Redesigning a nanobody against phthalate dioxygenase reductase

The target is the FAD-binding FR-type domain of Burkholderia cepacia phthalate dioxygenase reductase: DGFLRLKIASKEKIARDIWSFELTDPQGAPLPPFEAGANLTVAVPNGSRRTYSLCNDSQERNRYVIAVKRDSNGRGGSISFIDDTSEGDAVEVSLPRNEFPLD

The starting nanobody, numbered sequentially along its chain, is: EVQLVESGGGVVQPGGSLRLSCAASGFTFSRHFLYWYRQAAGIERELIASISFLGGTGYVKSVKGRFTISRDNSENTMYLQMNSLRAEDTGLYYCAKQEGDFAEGYDEDDPLPLYWGQGTLVTVSS

The predicted pose of the binder on its target:
């Protein structure tokens, strides 16, 4: 399982405690496809890894969209991702995984 | 209390159509990803379709182009429109949601479990 180095093409607050991140290839190339239930593991700036479900339509090949809730009660991974990143930054993400663990 | 109640299953001939519904309560429906799973006799449940809180959809290859997932947040209901049904589509169909809030993220080694409905039976036979 390799990691991709993507660009944060858009970072938008979409609710009082939720940000969306649009992740694209830095050179504009199509991204690996995904199917139902797909998720990404993101290496966040504080060194931890967090997994988020993909929010955009799986027919799209040029971006991944994730939504991240700023959770002050966690270990700080989501806070780090929201507070310590800017549009244009590189981010390392896993290839998409197309299923939920069942337990 | 979380409740997911499937309906709309039945007996249909190959090539036919059915529309399944999942009525939901006990959580903020509009803020959650939702899923359809199915289970044929003697095999594990399989995920077949997903829909995000933003409306983005995903399908597995076996149903892509034949099934359409949708949601109506005003009615707290998710749907699965199934067209061009085949014998291999026979099984129990379940709706599901992940425990916890959407968009929270989780550690790679500690995924959140799913809540399930009771299932609705779809039988495709000639």
């Amino acid at each position: 399982d390799g990691f991709l180095r993507l660009k944060i093409a858009s970072k938008e607050k979409i609710a009082r405690d939720i940000w969306s991140f649009e992740l694209t290839d830095p050179q504009g190339a199509p991204l690996p496809p995904f199917e139902a239930g797909a998720n990404l593991t993101v290496a966040v700036p504080n060194g931890s890894r967090r997994t988020y479900s993909l929010c955009n339509d799986s027919q799209e090949r040029n971006r991944y969209v994730i939504a991240v809730k700023r959770d002050s009660n966690g270990r700080g991974g989501s806070i780090s991702f929201i507070d310590d990143t800017s549009e244009g930054d590189a981010v390392e993400v896993s290839l998409p995984r197309n299923e939920f663990p069942l337990d | 209390e979380v409740q997911l109640v499937e309906s709309g299953g039945g007996v249909v001939q190959p090539g036919g159509s059915l529309r399944l519904s999942c009525a939901a309560s006990g959580f903020t429906f509009s803020r959650h990803f939702l899923y359809w799973y199915r289970q044929a006799a003697g095999i594990e449940r399989e995920l077949i379709a997903s829909i995000s809180f933003l409306g983005g959809t995903g399908y597995v290859k076996s149903v892509k182009g034949r099934f359409t997932i949708s949601r109506d947040n005003s009615e707290n209901t998710m749907y699965l429109q199934m067209n061009s049904l085949r014998a291999e589509d026979t099984g129990l169909y379940y709706c599901a949601k992940q425990e916890g809030d959407f968009a929270e993220g989780y550690d790679e080694d500690d995924p959140l479990p799913l809540y399930w409905g009771q299932g609705t039976l779809v039988t495709v036979s000639s």

Every structure and effect on binding here is a computational prediction rather than a measurement.

In round 1, p.Leu54Ile/p.Thr57Ala is expected to leave the complex about as stable. In the binder's CDR2 loop, Ile54 rests on target Cys55 as leucine does. Ala57 gives up a side-chain hydrogen bond to target Asp57, but its backbone bonds to target Asp57 and Ser58. The starting design remains the running best.

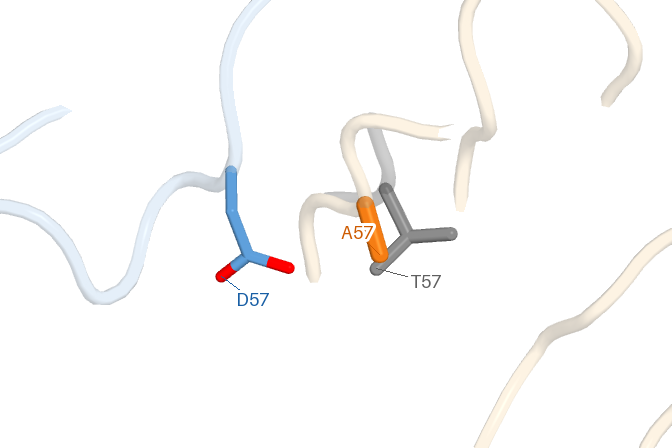
Change p.Thr57Ala beside target Asp57, with the old side chain gray, the new one orange and the target blue. Throughout, dashed lines are the polar contacts of just the one model drawn; a bond that most other predictions lack is treated as absent in the text.

In round 2, the binder carrying p.Gly58Thr/p.Gln98Trp shows a large loss of predicted affinity against the running best. Beforehand, Gly58 grazes target Glu35, Ala36 and Ser58, and Gln98 lies against target Phe100. Either larger residue might crowd the interface, but the variant cannot be placed reliably enough to tell.

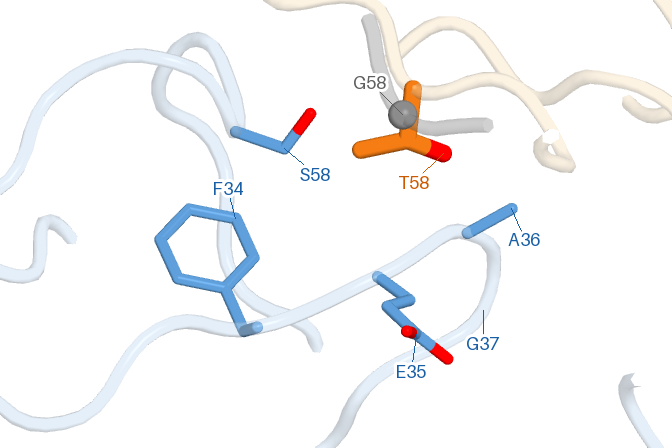
Change p.Gly58Thr with target Glu35, Ala36 and Ser58.

For round 3's variant, p.Ser50Phe/p.Tyr106Gln, predicted affinity is lower than for the running best. Phe50 still meets target Ala36 but has no hydroxyl to bond with the backbone of target Gly37. Gln106 keeps the backbone hydrogen bond to target Thr51 without tyrosine's packing there. Either loss could matter.

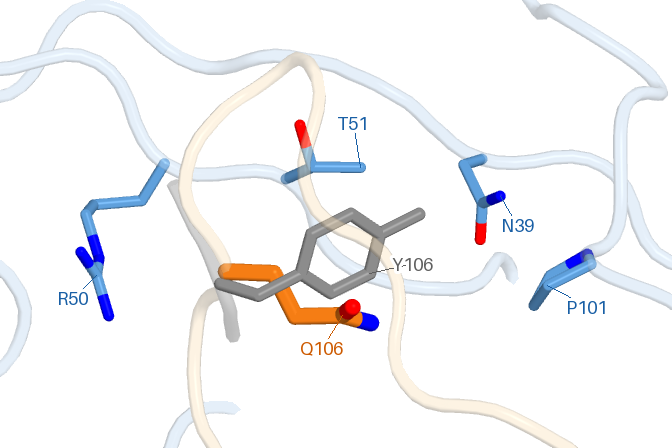
Change p.Tyr106Gln with target Asn39, Arg50, Thr51 and Pro101.

Round 4 tests p.Phe53His/p.Asp101Pro/p.Glu104Ser, and modelled binding holds. His53 keeps phenylalanine's contact with target Cys55 but not with target Ile14 or Ala67. Both CDR3 salt bridges to target Lys69 disappear, so they may be dispensable or their loss offset. Nothing is carried forward.

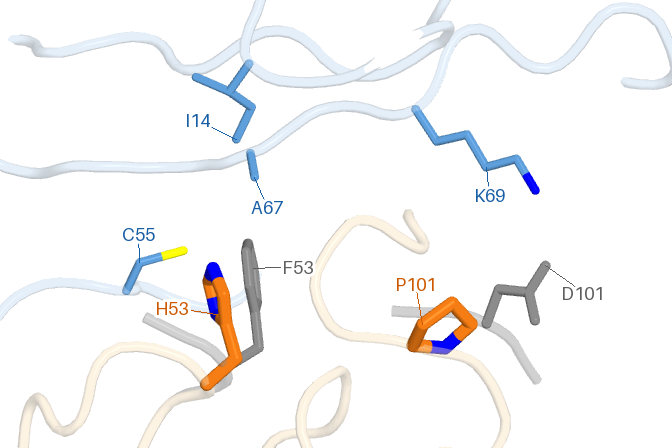
Changes p.Phe53His/p.Asp101Pro with target Ile14, Cys55, Ala67 and Lys69.

In round 5, the p.Ser52Trp/p.Gly56His variant underperforms the running best in predicted binding. Little Ser52 hydrogen-bonds to the backbone of target Cys55. Trp52 instead spreads over target Phe34, Ala36 and Asn56 to Ser58, while His56 meets target Asp57. The binder shifts, pulling its Phe33 off target Leu54 and Cys55, so the added bulk seems to disturb the fit.

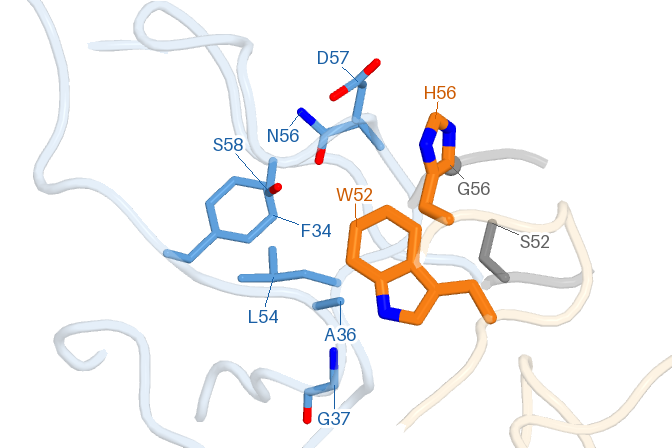
Changes p.Ser52Trp/p.Gly56His with target Phe34, Ala36 and Asn56 to Ser58.

In round 6, p.Phe53His/p.Ala103Gly is expected to strengthen the complex, giving a new running best. His53 again keeps only target Cys55. Gly103 retains the backbone hydrogen bond to target Lys69 but sheds alanine's packing against target Ala67, Val68 and Lys69. These lost contacts do not explain the gain.

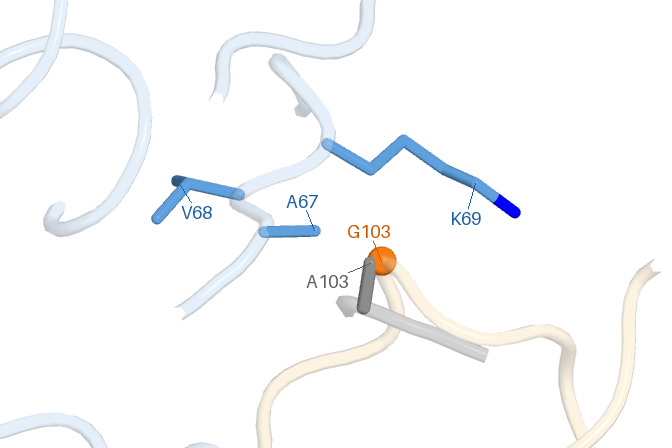
Change p.Ala103Gly with target Ala67, Val68 and Lys69.

In round 7, the binder carrying p.Leu54Ile/p.Gly100Leu shows essentially no change in predicted affinity and is set aside. Ile54 meets target Cys55 more fully than leucine, while position 100 has no lasting target contact before or after.

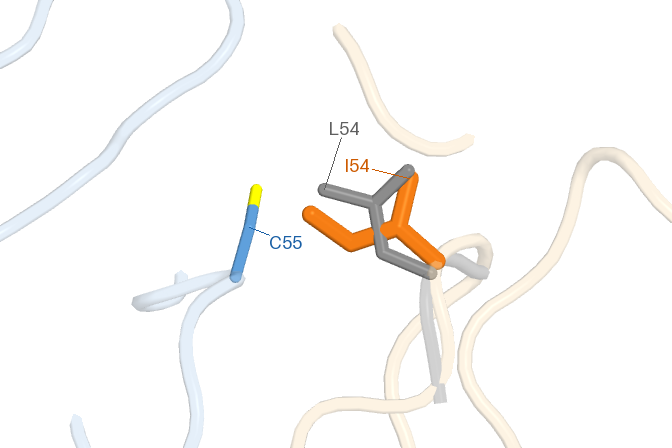
Change p.Leu54Ile with target Cys55.

For round 8's variant, p.Gly58Val/p.Phe102Gly, computed affinity is far lower. Removing the Phe102 ring strips the binder of its hydrophobic contact with target Ile14, Ile18 and Ala67. It docks differently, with Val58 against target Ile79. The missing ring, crowding at position 58, or both may be responsible.

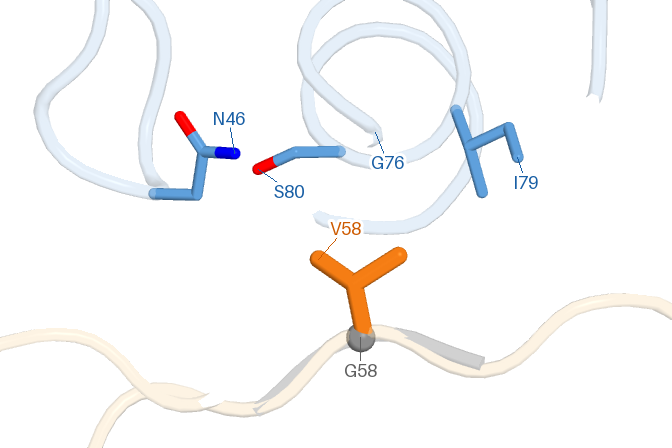
Change p.Gly58Val with target Asn46, Gly76, Ile79 and Ser80, the old binder overlaid on the new pose.

Round 9 tests p.Leu54Ile/p.Thr57Ala/p.Glu104Ser, and predicted binding improves, so all three are kept. Ile54 only brushes target Cys55, and Ala57 preserves the backbone bonds to target Asp57 and Ser58. Ser104 forfeits a salt bridge to target Lys69 but removes a negative charge near target Asp71. Relieving that repulsion may help, although Ser104 brings no net gain with its round 4 partners.

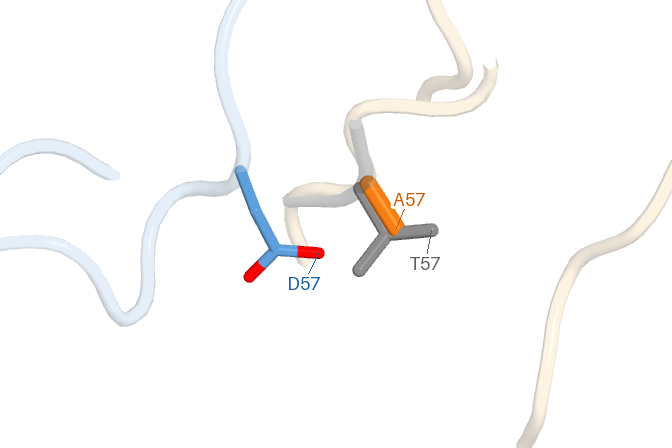
Change p.Thr57Ala with target Asp57.

In round 10, the p.Asp110Asn/p.Pro113Lys variant slightly outperforms the running best in modelled binding and replaces it. Neither old residue steadily touches the target. Asn110 now skims target Arg50, Asn73 and Gly74, while Lys113 stays free. Binder Leu112 gains contact with target Phe100, perhaps through a small adjustment of CDR3.

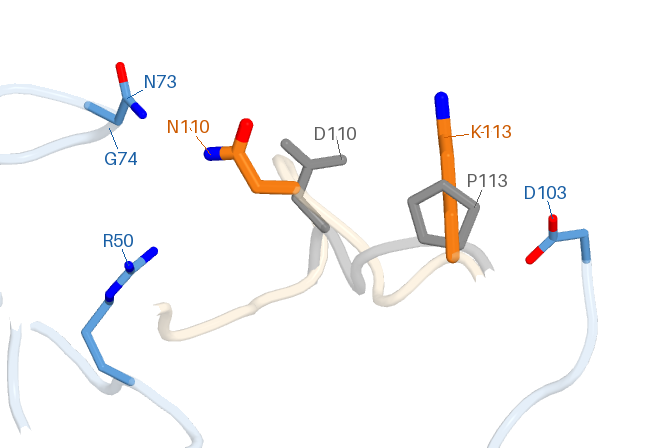
Changes p.Asp110Asn/p.Pro113Lys with target Arg50, Asn73, Gly74 and Asp103, the old binder overlaid on the new pose.

In round 11, p.Ala57Asn/p.Phe102Leu/p.Gly103Val is expected to weaken the complex greatly. Asn57 loses the backbone bond to target Asp57, and Leu102 reaches only Ile18 of the target's hydrophobic patch. Val103 loses the backbone bond to target Lys69, possibly because a branched side chain fits poorly where glycine or alanine can sit.

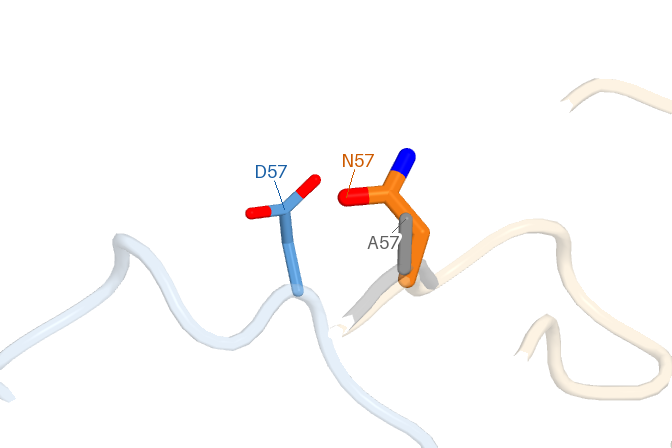
Change p.Ala57Asn with target Asp57.

In round 12, the binder carrying p.His53Phe/p.Ala57Thr shows a loss of predicted affinity. Thr57 restores its side-chain bond to target Asp57. Phe53 regains target Ile14 and Ala67, but binder Phe102 loses those same partners, suggesting that the two rings compete for one patch.

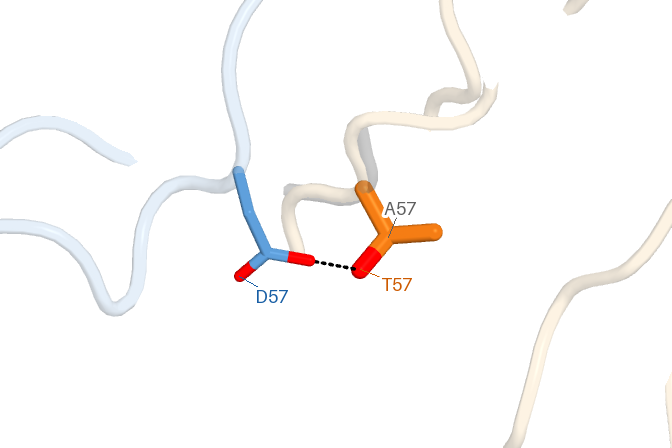
Change p.Ala57Thr with target Asp57.

For round 13's variant, p.Lys113Asn/p.Leu114Arg, computed affinity is similar, and the running best stands. Position 113 stays free. Arg114 keeps leucine's contact with target Phe100 and adds packing on target Leu102, a hydrogen bond to the target's Pro101 backbone and a salt bridge to its Asp103. The cost of stripping water from charged groups may cancel the benefit.

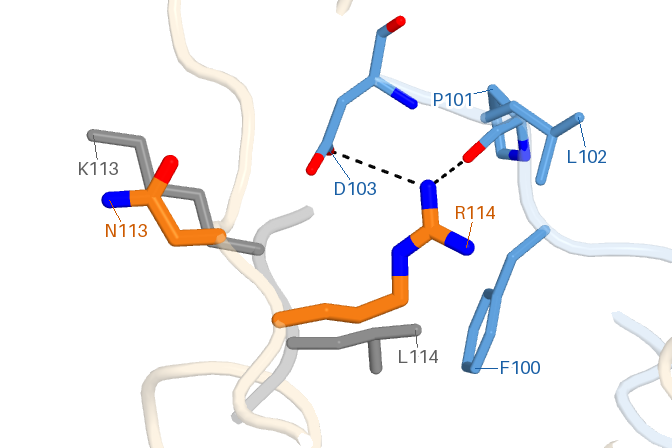
Changes p.Lys113Asn/p.Leu114Arg with target Phe100 to Asp103.

Round 14 tests p.Ala57Thr/p.Lys113Arg, and predicted binding holds, so neither is adopted. Thr57 again bonds to target Asp57, and Arg113, like lysine, finds no steady partner. Threonine thus seems tolerated, pointing to Phe53 as the likelier liability in round 12.

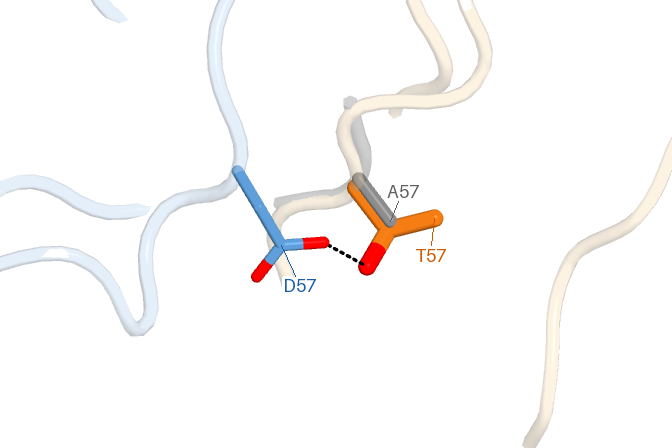
Change p.Ala57Thr with target Asp57.

In round 15, the p.Gly58Arg/p.Tyr59Arg/p.Asp101Glu variant falls far short of the running best in predicted binding. Arg58 makes new hydrogen bonds to the target backbone from Leu54 to Asn56, but Arg59 loses tyrosine's backbone bond to target Ala36. Glu101 preserves the salt bridge to target Lys69, so the trouble probably lies in CDR2.

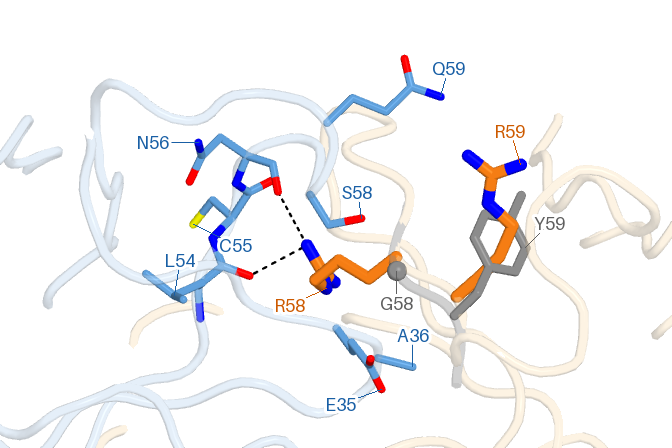
Changes p.Gly58Arg/p.Tyr59Arg with target Glu35, Ala36, Leu54 to Asn56 and Ser58.

In round 16, p.Ala57Thr/p.Gly103Ala is expected to leave the complex about as stable and is not kept. Thr57 adds its bond to target Asp57. Ala103 keeps the backbone bond to target Lys69 and adds packing there and on target Ile18, Ala67 and Val68. Alanine's apparent tolerance hints that His53 matters more in round 6, though no variant isolates it.

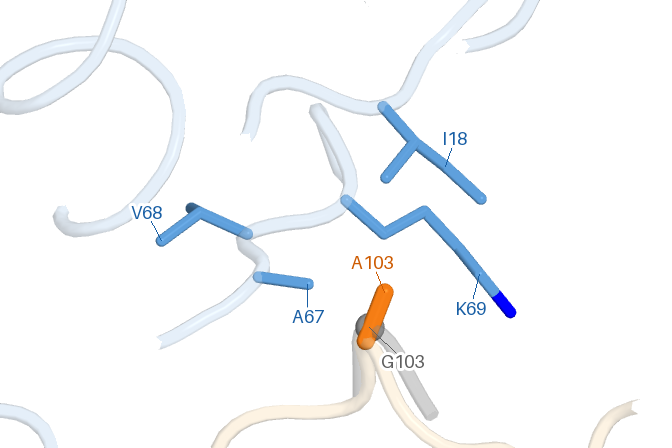
Change p.Gly103Ala with target Ile18, Ala67, Val68 and Lys69.

In round 17, the binder carrying p.Phe33Tyr/p.Leu112Ile shows about the same predicted affinity, leaving the running best in place. Tyr33 keeps the ring's contacts with target Ser53 to Cys55 and adds a hydrogen bond to that serine's backbone. Ile112 reaches target Pro101 as well as Phe100, but binder Leu114 leaves Phe100, so gains and losses may balance.

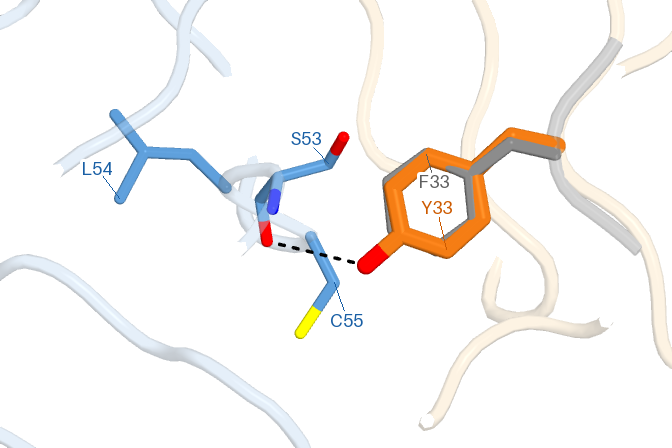
Change p.Phe33Tyr with target Ser53, Leu54 and Cys55.

For round 18's variant, p.Arg31Tyr/p.His53Phe/p.Ala57Thr, modelled affinity is far lower. As in round 12, Thr57 bonds to target Asp57 and Phe53 takes target Ile14 from binder Phe102. Tyr31 loses arginine's glancing contact with target Ile18. The steeper fall implicates this additional change, though so faint a contact hardly explains it.

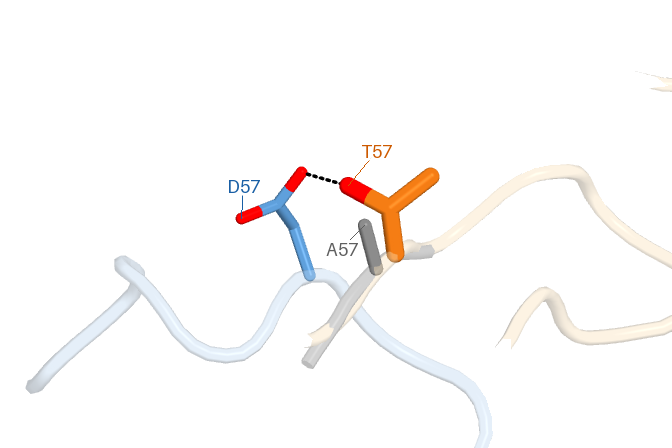
Change p.Ala57Thr with target Asp57.

Round 19 tests p.Phe33Ile/p.Tyr106Ile, and predicted binding worsens. Ile33 only grazes target Ser53 and Cys55, where phenylalanine packs. Ile106 keeps the backbone bond to target Thr51, but its side chain moves from there to target Phe100. Flat rings may cover these surfaces better than branched side chains.

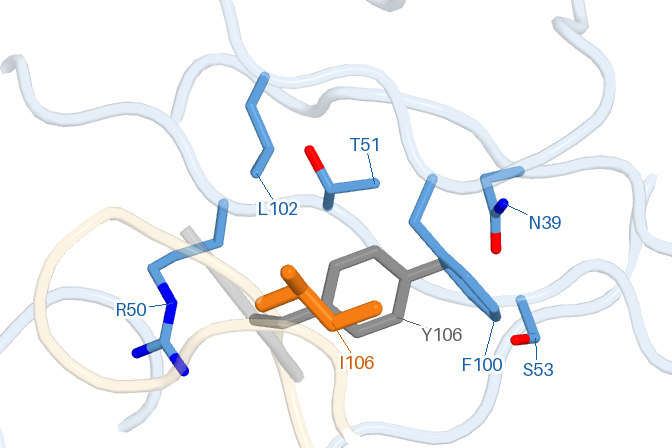
Change p.Tyr106Ile with target Arg50, Thr51 and Phe100.

The best design overall comes from round 10 and carries p.Phe53His/p.Leu54Ile/p.Thr57Ala/p.Ala103Gly/p.Glu104Ser/p.Asp110Asn/p.Pro113Lys. It is predicted to bind far better than the start, with a confidently modelled interface.

Its sequence is: EVQLVESGGGVVQPGGSLRLSCAASGFTFSRHFLYWYRQAAGIERELIASISHIGGAGYVKSVKGRFTISRDNSENTMYLQMNSLRAEDTGLYYCAKQEGDFGSGYDEDNPLKLYWGQGTLVTVSS

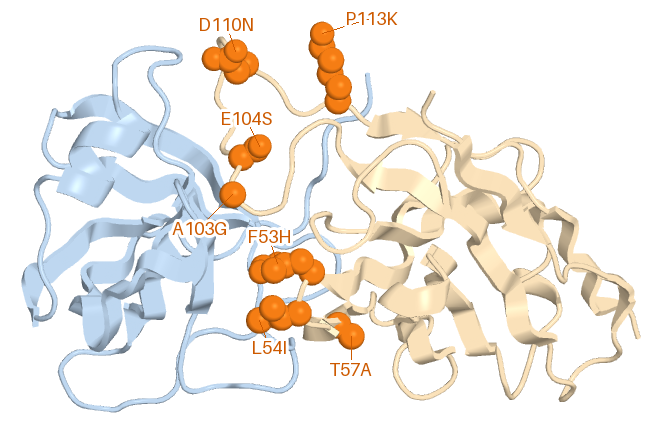
The final complex, with the target pale blue, the binder pale orange and side chains that differ from the start as orange spheres.

The predictions favor a binder with aromatic rings at position 33 against target Ser53 to Cys55, at 102 against target Ile14, Ile18 and Ala67, and at 106 against target Thr51. Histidine appears preferable to phenylalanine at 53, probably because it leaves room for Phe102. Binder Tyr35, Leu112 and Leu114 cover target Phe100, while framework Tyr37 and Trp116 cover target Leu102.

They also favor close backbone pairing, from binder 57, 59, 103 and 106 to target Ser58, Ala36, Lys69 and Thr51 respectively. Small binder residues appear to suit this approach: serine at 50 and 52, alanine or threonine at 57, glycine at 58, and glycine or alanine at 103. Binder Asp101 and Asp107 complement target Lys69 and Arg50, while position 104 can do without a negative charge.

Since the changes come in groups, these preferences are inferences. Within that limit, the predictions argue against bulk at binder 50, 52 or 58, branching at 103, tyrosine in place of Arg31, and removing the rings at 33, 102 or 106. Extra contacts alone do not reliably improve predicted binding.